Client: The target is a DUF4440 domain-containing protein from Chitinophaga: MNLTATASSMIIDFHVDIAKWFRADESLSKDQLLQYFSADFHMEGPGGNTMGLSELAAWLPVAQGSRPDIVITIDKLEVFSTFHHTLAYYEEKQEMKDKTTVRRSSAVFRMEDGKLKWWQLKEEWI

The starting binder is a nanobody: QVQLQESGGGLVQAGGSLRLSCAASGNIRNLDFMGWYRQAPGKEREFVAGIRWDGSTKYADSVKGRFTISRDNAKNTVYLQMNSLKPEDTAVYYCAVYLRLDPNDPNQDQYWGQGTQVTVSS

Structure prediction before any mutation:
């Protein structure tokens, strides 16, 4: 398994999926979105708010349909693996009708039961 | 900081009704979403119902047709009318609100109440 290629695909695919969720695309379920993440997942958003997996799951109904015109673009994606983890850095641009934001993300993935999972995420405004 | 005060929980027989209230106070500008979650012992917290500032609503499938959410924007209060209660509705019910801190910040602050017990006897 090429872990850097797998993590790269996960990052791209998740952002396609979460954009669909923001647009209320009914082809996705909450469980499909949660499958990307470790049970021990933890993140810090660009405003400093933190979430684990249970808070992310609680947030998904709030997020659904909340940004009907969003376009998400991933740029400057760099991924590399250590002996124990796969690390990624990327920029996420979110474009809406009247505003654009860009954040820098630092992500850590780890293997769990033969599947690569998102374990840690930190986002910062740029 | 946002403070949330839930009320209206209690013990009720199956088939009965309760109305929960949650009043938000403090730094409550830009309240976007108000809602209810519940957690039964040994289970994960689950979404029950939510309402946006424009009045649009969402419900978990397990409560559709039995529960009605509403809000009073002048009082920053959300209500959950629970009808046709079943023992399976027994849980601690938590009020949650989500704010936008900054129009350019796509993440929202979330705040939770302390919870109110609802017990439905058979």
């Amino acid at each position: 398994m090429n872990l850097t290629a797998t993590a790269s695909s996960m990052i791209i695919d998740f952002h396609v999926d979460i954009a669909k969720w923001f647009r209320a695309d009914e082809s996705l379920s909450k469980d499909q979105l949660l499958q990307y993440f470790s049970a021990d997942f933890h993140m810090e958003g660009p405003g400093g708010n933190t979430m684990g997996l249970s808070e992310l799951a609680a947030w998904l109904p709030v997020a659904q349909g909340s940004r009907p015109d969003i376009v998400i673009t991933i740029d400057k994606l760099e991924v590399f693996s250590t002996f124990h983890h796969t690390l990624a850095y990327y920029e996420e641009k979110q474009e809406m009708k009247d505003k654009t934001t860009v954040r820098r993300s630092s992500a850590v993935f780890r293997m769990e039961d033969g599947k690569l999972k998102w374990w840690q995420l930190k986002e910062e405004w740029i | 900081q946002v403070q949330l005060q839930e009320s209206g929980g209690g013990l009720v027989q199956a088939g009965g009704s309760l109305r929960l209230s949650c009043a938000a106070s403090g730094n409550i500008r830009n309240l976007d979403f108000m809602g209810w979650y519940r957690q039964a012992p040994g289970k994960e917290r689950e979404f029950v119902a939510g309402i946006r500032w424009d009045g649009s609503t969402k419900y978990a499938d397990s409560v559709k047709g039995r529960f009605t959410i509403s809000r009073d924007n002048a009082k920053n209060t959300v209500y959950l009318q629970m009808n046709s209660l079943k023992p399976e509705d027994t849980a601690v019910y938590y009020c949650a609100v989500y704010l936008r801190l900054d129009p350019n910040d796509p993440n929202q602050d979330q705040y939770w109440g302390q919870g109110t017990q609802v017990t439905v006897s058979s």

How does it sit?

Consultant: All structures and outcomes here are computed rather than measured. Numbering is sequential along each chain, not an antibody scheme.

The nanobody leans on a target helix. Its framework residues Tyr37 and Trp112 meet target Ala58, and Phe47 meets target Pro61. Phe33 in CDR1 and Tyr98 in CDR3 rest against target Val62, with Tyr98 also reaching target Trp59. In CDR2, Arg52 and Lys58 hydrogen-bond to the target backbone at Val62 and Gln64, respectively. Along CDR3, Arg100 lies near the similarly charged target Lys99, and Pro106 touches target Trp125.

Client: How would binding shift if the binder took on Trp53Arg?

Consultant: It would probably not shift. Neither side chain at this CDR2 position keeps a lasting hold on the target. The pose moves, bringing binder Pro103 against target Arg67 and giving binder Gln108 a backbone hydrogen bond to target Asn49, while binder Pro106 leaves target Trp125. The starting design remains our best so far, the reference.

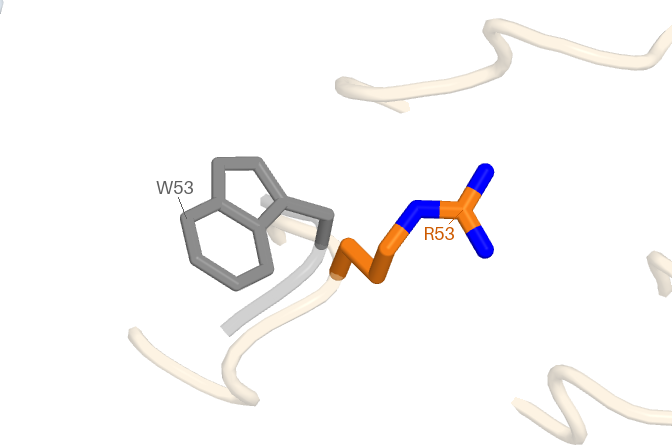
Trp53Arg is shown with the old side chain gray and the new one orange; target residues, blue in close-ups, are too distant to appear here. Each close-up shows one of several predicted models, with close polar atoms joined by dashes; only those that persist from model to model count as bonds in the text.

Client: Is the Asn107Leu variant a weaker or stronger partner for the target?

Consultant: Stronger, the prediction suggests. In CDR3, asparagine only grazes target Gly45, Pro46 and Glu123, whereas leucine settles against target Met43 and Met51. Covering those greasy strand residues plausibly explains the gain. Binder Asp105 also picks up target Pro46, while binder Pro106 loses target Trp125. This becomes the reference.

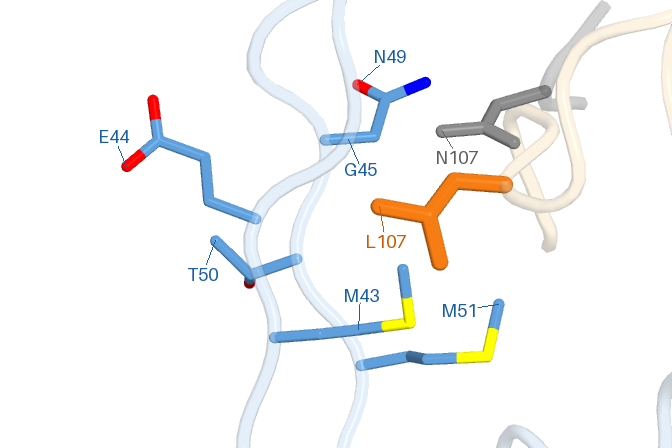
Asn107Leu is shown near target Met43, Gly45 and Met51, with the old binder laid onto the new pose.

Client: Predict the consequence of Leu107Tyr for target engagement.

Consultant: Probably weaker engagement. Tyrosine keeps target Met51 and reaches Gly45, Pro46 and Glu123, but gives up Met43. Binder Asp105 loses target Pro46, though binder Lys58 gains packing against target Gln64. The methionine patch may suit a compact aliphatic group better than a bulky ring with a polar tip. Leu107 stays.

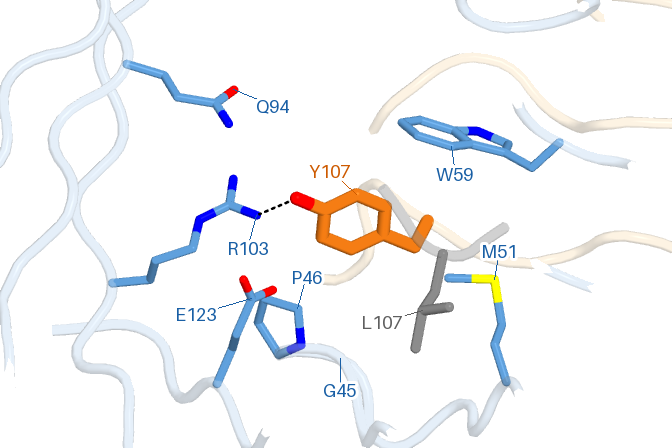
Leu107Tyr is shown with target Gly45, Pro46, Met51 and Glu123.

Client: What's the binding outcome of Phe33Leu?

Consultant: A large predicted reduction. The CDR1 phenylalanine lies against target Val62, and with leucine the binder cannot be placed reliably. Since leucine is also hydrophobic, the ring's reach and flat face probably matter. Phe33 stays.

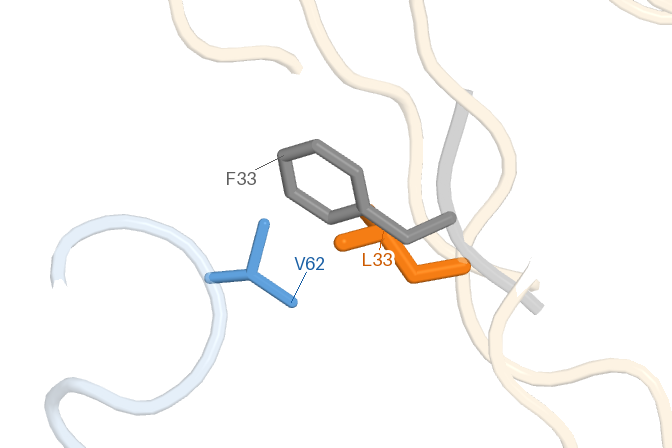
Phe33Leu is shown beside target Val62.

Client: If we introduced Tyr98His, should we expect the binder to improve?

Consultant: No, expect a steep decline. In the reference, this tyrosine hydrogen-bonds to the backbone of target Ala58 and presses against Trp59 and Val62. Histidine yields no dependable pose, perhaps because its smaller, more polar ring covers that hydrophobic surface poorly. The reference stands.

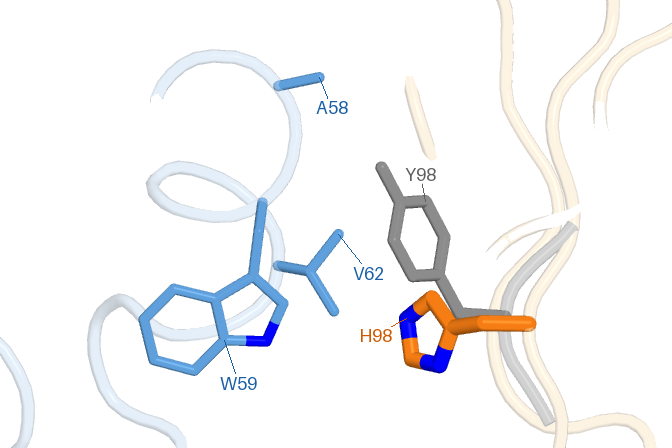
Tyr98His is laid onto the earlier design's pose, beside target Ala58, Trp59 and Val62.

Client: How would binding shift with Tyr98Gly?

Consultant: It would likely weaken greatly. Glycine removes the whole side chain that meets target Ala58, Trp59 and Val62, and the binder's placement becomes uncertain. It may both leave a cavity and loosen the base of CDR3. The substitution is dropped.

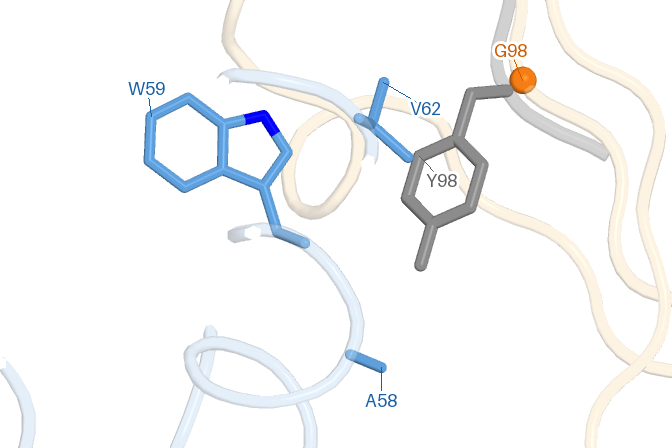
Tyr98Gly is laid onto the earlier design's pose, with target Ala58, Trp59 and Val62.

Client: Is the Arg52Met variant a weaker or stronger partner?

Consultant: Far weaker, by prediction. Arginine donates a hydrogen bond from CDR2 to the backbone of target Val62. Methionine is also long but has no side-chain donor, which may be why no trustworthy arrangement emerges. Arg52 stays.

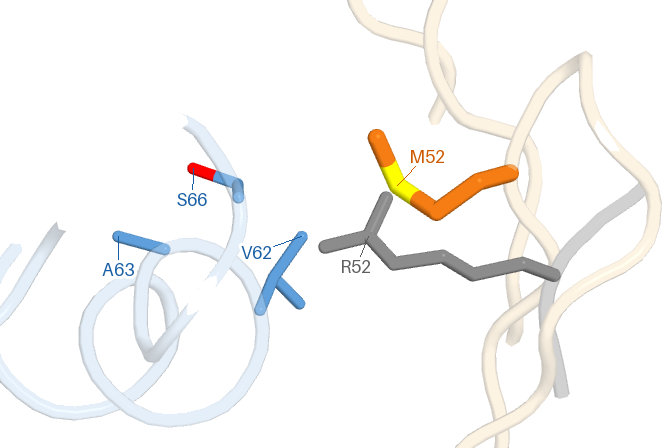
Arg52Met is shown with target Val62, Ala63 and Ser66.

Client: Predict the consequence of Gln108Asn for target engagement.

Consultant: Probably much weaker engagement. This CDR3 glutamine only brushes target Asn49, Trp59 and Val62, and the shorter asparagine brushes just Asn49. Reach may matter, but such faint contacts do not explain so large a drop. The reference is unchanged.

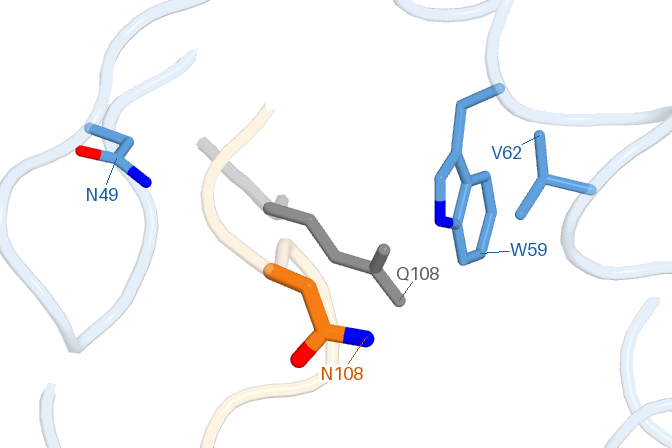
Gln108Asn is shown with target Asn49, Trp59 and Val62.

Client: What's the binding outcome of Gln108His?

Consultant: A predicted improvement. Where glutamine skims the surface, histidine both hydrogen-bonds to target Trp59 and lies against it, a combination that suits a polar ring. Binder Asn104 also gains a hydrogen bond to target Lys99, and binder Asp105 a salt bridge with target Arg103, so the loop may be better seated overall. His108 joins Leu107 in the reference.

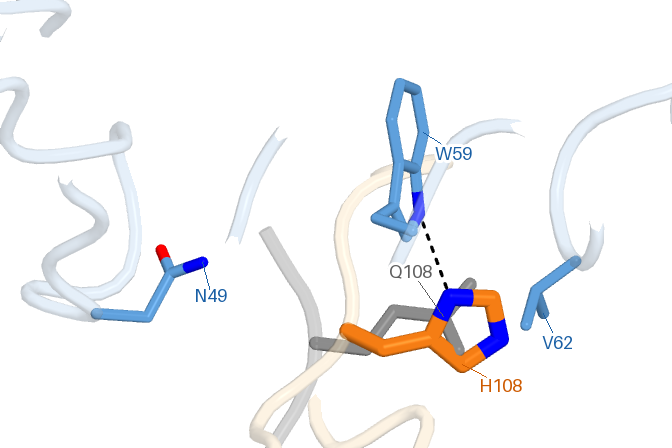
Gln108His is shown beside target Asn49, Trp59 and Val62.

Client: If we introduced Tyr98Asn, should we expect improvement?

Consultant: No, expect a sharp decline. Asparagine can form hydrogen bonds, as tyrosine does with the backbone of target Ala58, but it is shorter and has no ring to cover Trp59 and Val62. No convincing pose results, suggesting that polarity alone is insufficient here. The reference stands.

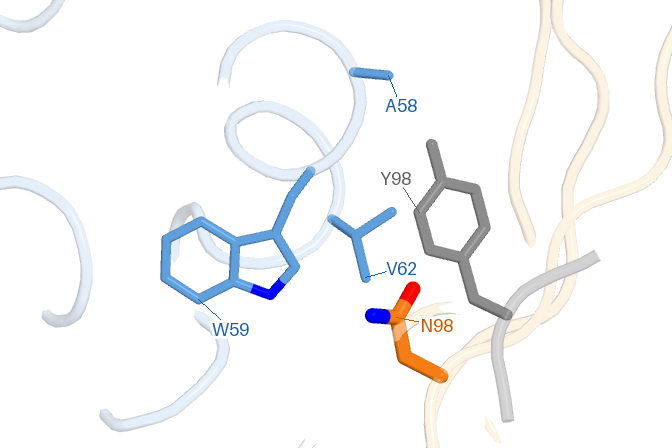
Tyr98Asn is shown with target Ala58, Trp59 and Val62.

Client: How would binding shift if the binder took on Pro103Glu?

Consultant: It would probably strengthen. The CDR3 proline hardly meets target Arg67 and Lys99, whereas glutamate makes a backbone hydrogen bond to Lys99. Removing proline's constraint may allow that, and a negative charge may suit these basic neighbours, although no salt bridge appears. Binder Lys58 gains target Pro61, while binder Leu107 loses target Met51. Glu103 is carried forward.

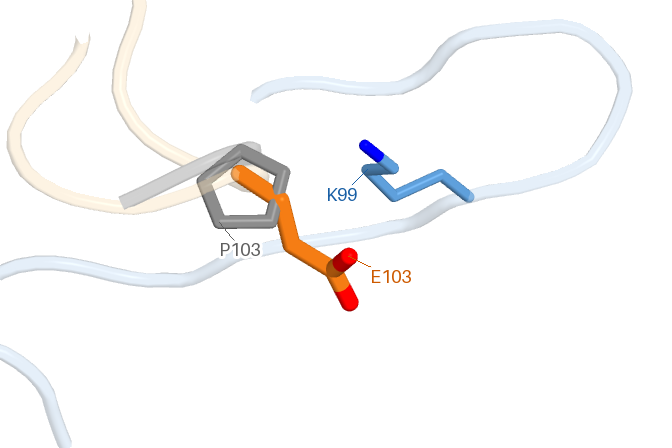
Pro103Glu is shown beside target Lys99.

Client: Is the Asp109Pro variant a weaker or stronger partner?

Consultant: Much weaker, as modelled. Proline rests against target Asn49, which the CDR3 aspartate only grazes, and binder Leu107 regains target Met43 and Met51. However, binder His108 loses both its hydrogen bond and its packing with target Trp59. Proline's rigid backbone may pull its neighbour out of position, costing more than the new packing returns. Asp109 stays.

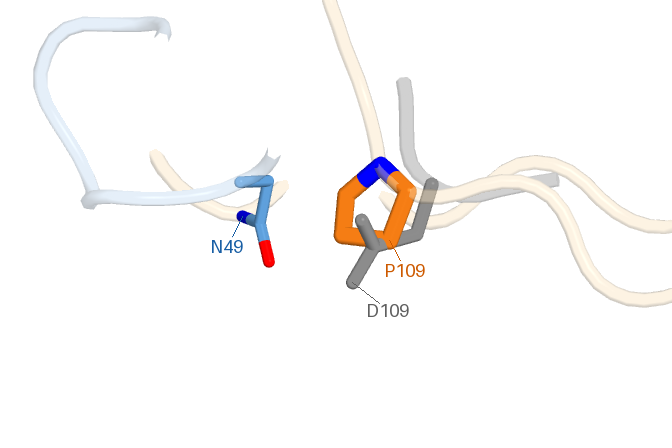
Asp109Pro is shown beside target Asn49.

Client: Predict the consequence of Tyr98Phe for target engagement.

Consultant: Probably stronger engagement. Removing the hydroxyl ends the hydrogen bond to the backbone of target Ala58, and the ring now sits against Ala58 and Val62 instead of Trp59 and Val62. Together with the histidine, glycine and asparagine trials, this suggests that the large hydrophobic ring is what counts, and that the hydroxyl may not repay its burial. Phe98 enters the reference.

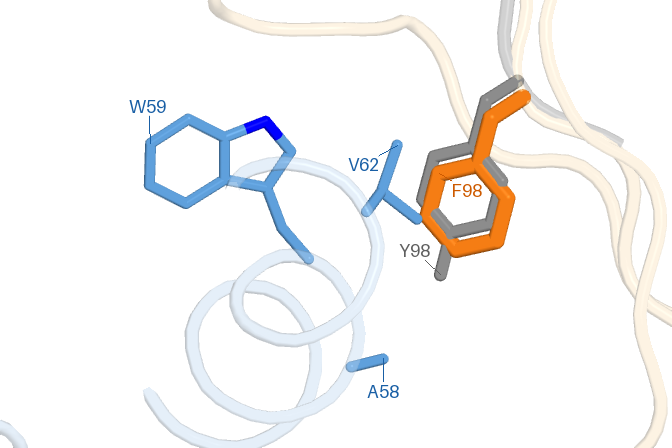
Tyr98Phe is shown with target Ala58, Trp59 and Val62.

Client: What's the binding outcome of Asp105Arg?

Consultant: A predicted reduction. This CDR3 aspartate lies against target Pro46 and Trp125, while arginine moves to Gly47 and Asn49, leaving binder Pro106 to take over the old contacts. Binder Asn104 gains a backbone hydrogen bond to target Trp125, but loses its bond to target Lys99 and its packing against Thr101 and Trp125. The long, positive side chain seems to rearrange the loop unfavorably. Asp105 stays.

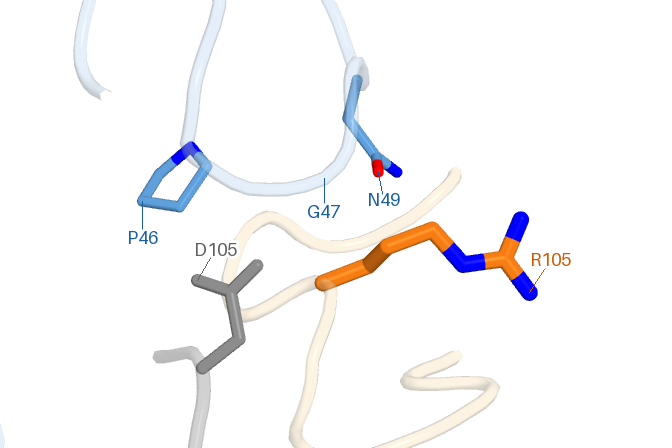
Asp105Arg is shown near target Pro46, Gly47 and Asn49, with the old binder laid onto the new pose.

Client: If we introduced Asp105Glu, should we expect the binder to improve?

Consultant: No, expect no meaningful change. Glutamate keeps the contacts with target Pro46 and Trp125 and forms a salt bridge with target Arg103, which aspartate lacks in the current reference. It also approaches target Glu123, so attraction and repulsion may cancel. The reference keeps Asp105.

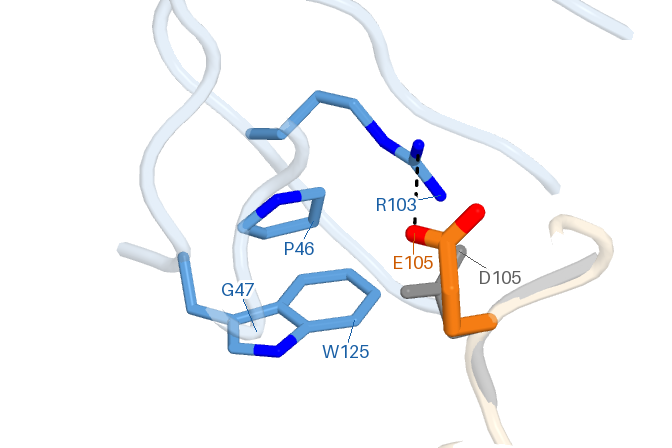
Asp105Glu is shown with target Pro46, Gly47, Arg103 and Trp125.

Client: Which design comes out best overall?

Consultant: The Tyr98Phe/Pro103Glu/Asn107Leu/Gln108His variant, which is predicted to be far better than the start and has a confidently modelled interface.

Its sequence is: QVQLQESGGGLVQAGGSLRLSCAASGNIRNLDFMGWYRQAPGKEREFVAGIRWDGSTKYADSVKGRFTISRDNAKNTVYLQMNSLKPEDTAVYYCAVFLRLDENDPLHDQYWGQGTQVTVSS

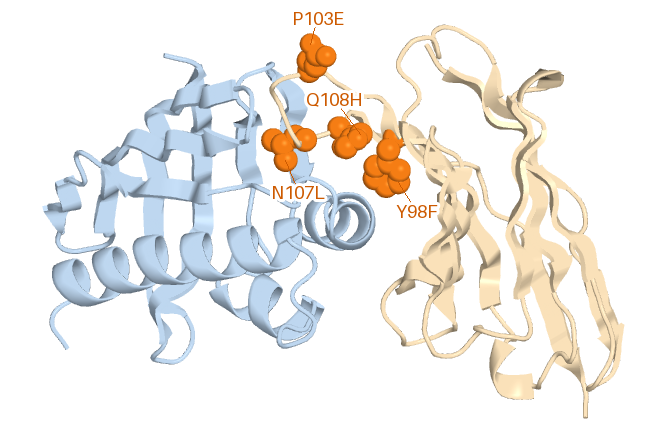
The whole final complex is shown with the target pale blue, the binder pale orange and the side chains that differ from the start as orange spheres.

Client: What does this target want from a binder?

Consultant: The predictions favor hydrophobic rings at binder positions 33 and 98, against the target helix around Val62, and arginine at 52 to bond with its backbone. Binder Tyr37, Phe47, Lys58 and Trp112 surround that core, though no trial tests them.

Along CDR3, they favor leucine at 107, which ends up against target Met51 and Trp59, and histidine at 108 to bond with and cover Trp59. Glutamate is preferred to proline at binder 103, joining Asn104 at target Lys99, and either acidic residue suits binder 105, beside target Pro46 and Trp125.

In the binder, they argue against leucine at 33, methionine at 52, smaller or more polar replacements for the ring at 98, arginine at 105, tyrosine at 107, asparagine at 108 and proline at 109. A new contact is best judged alongside whatever its neighbours lose.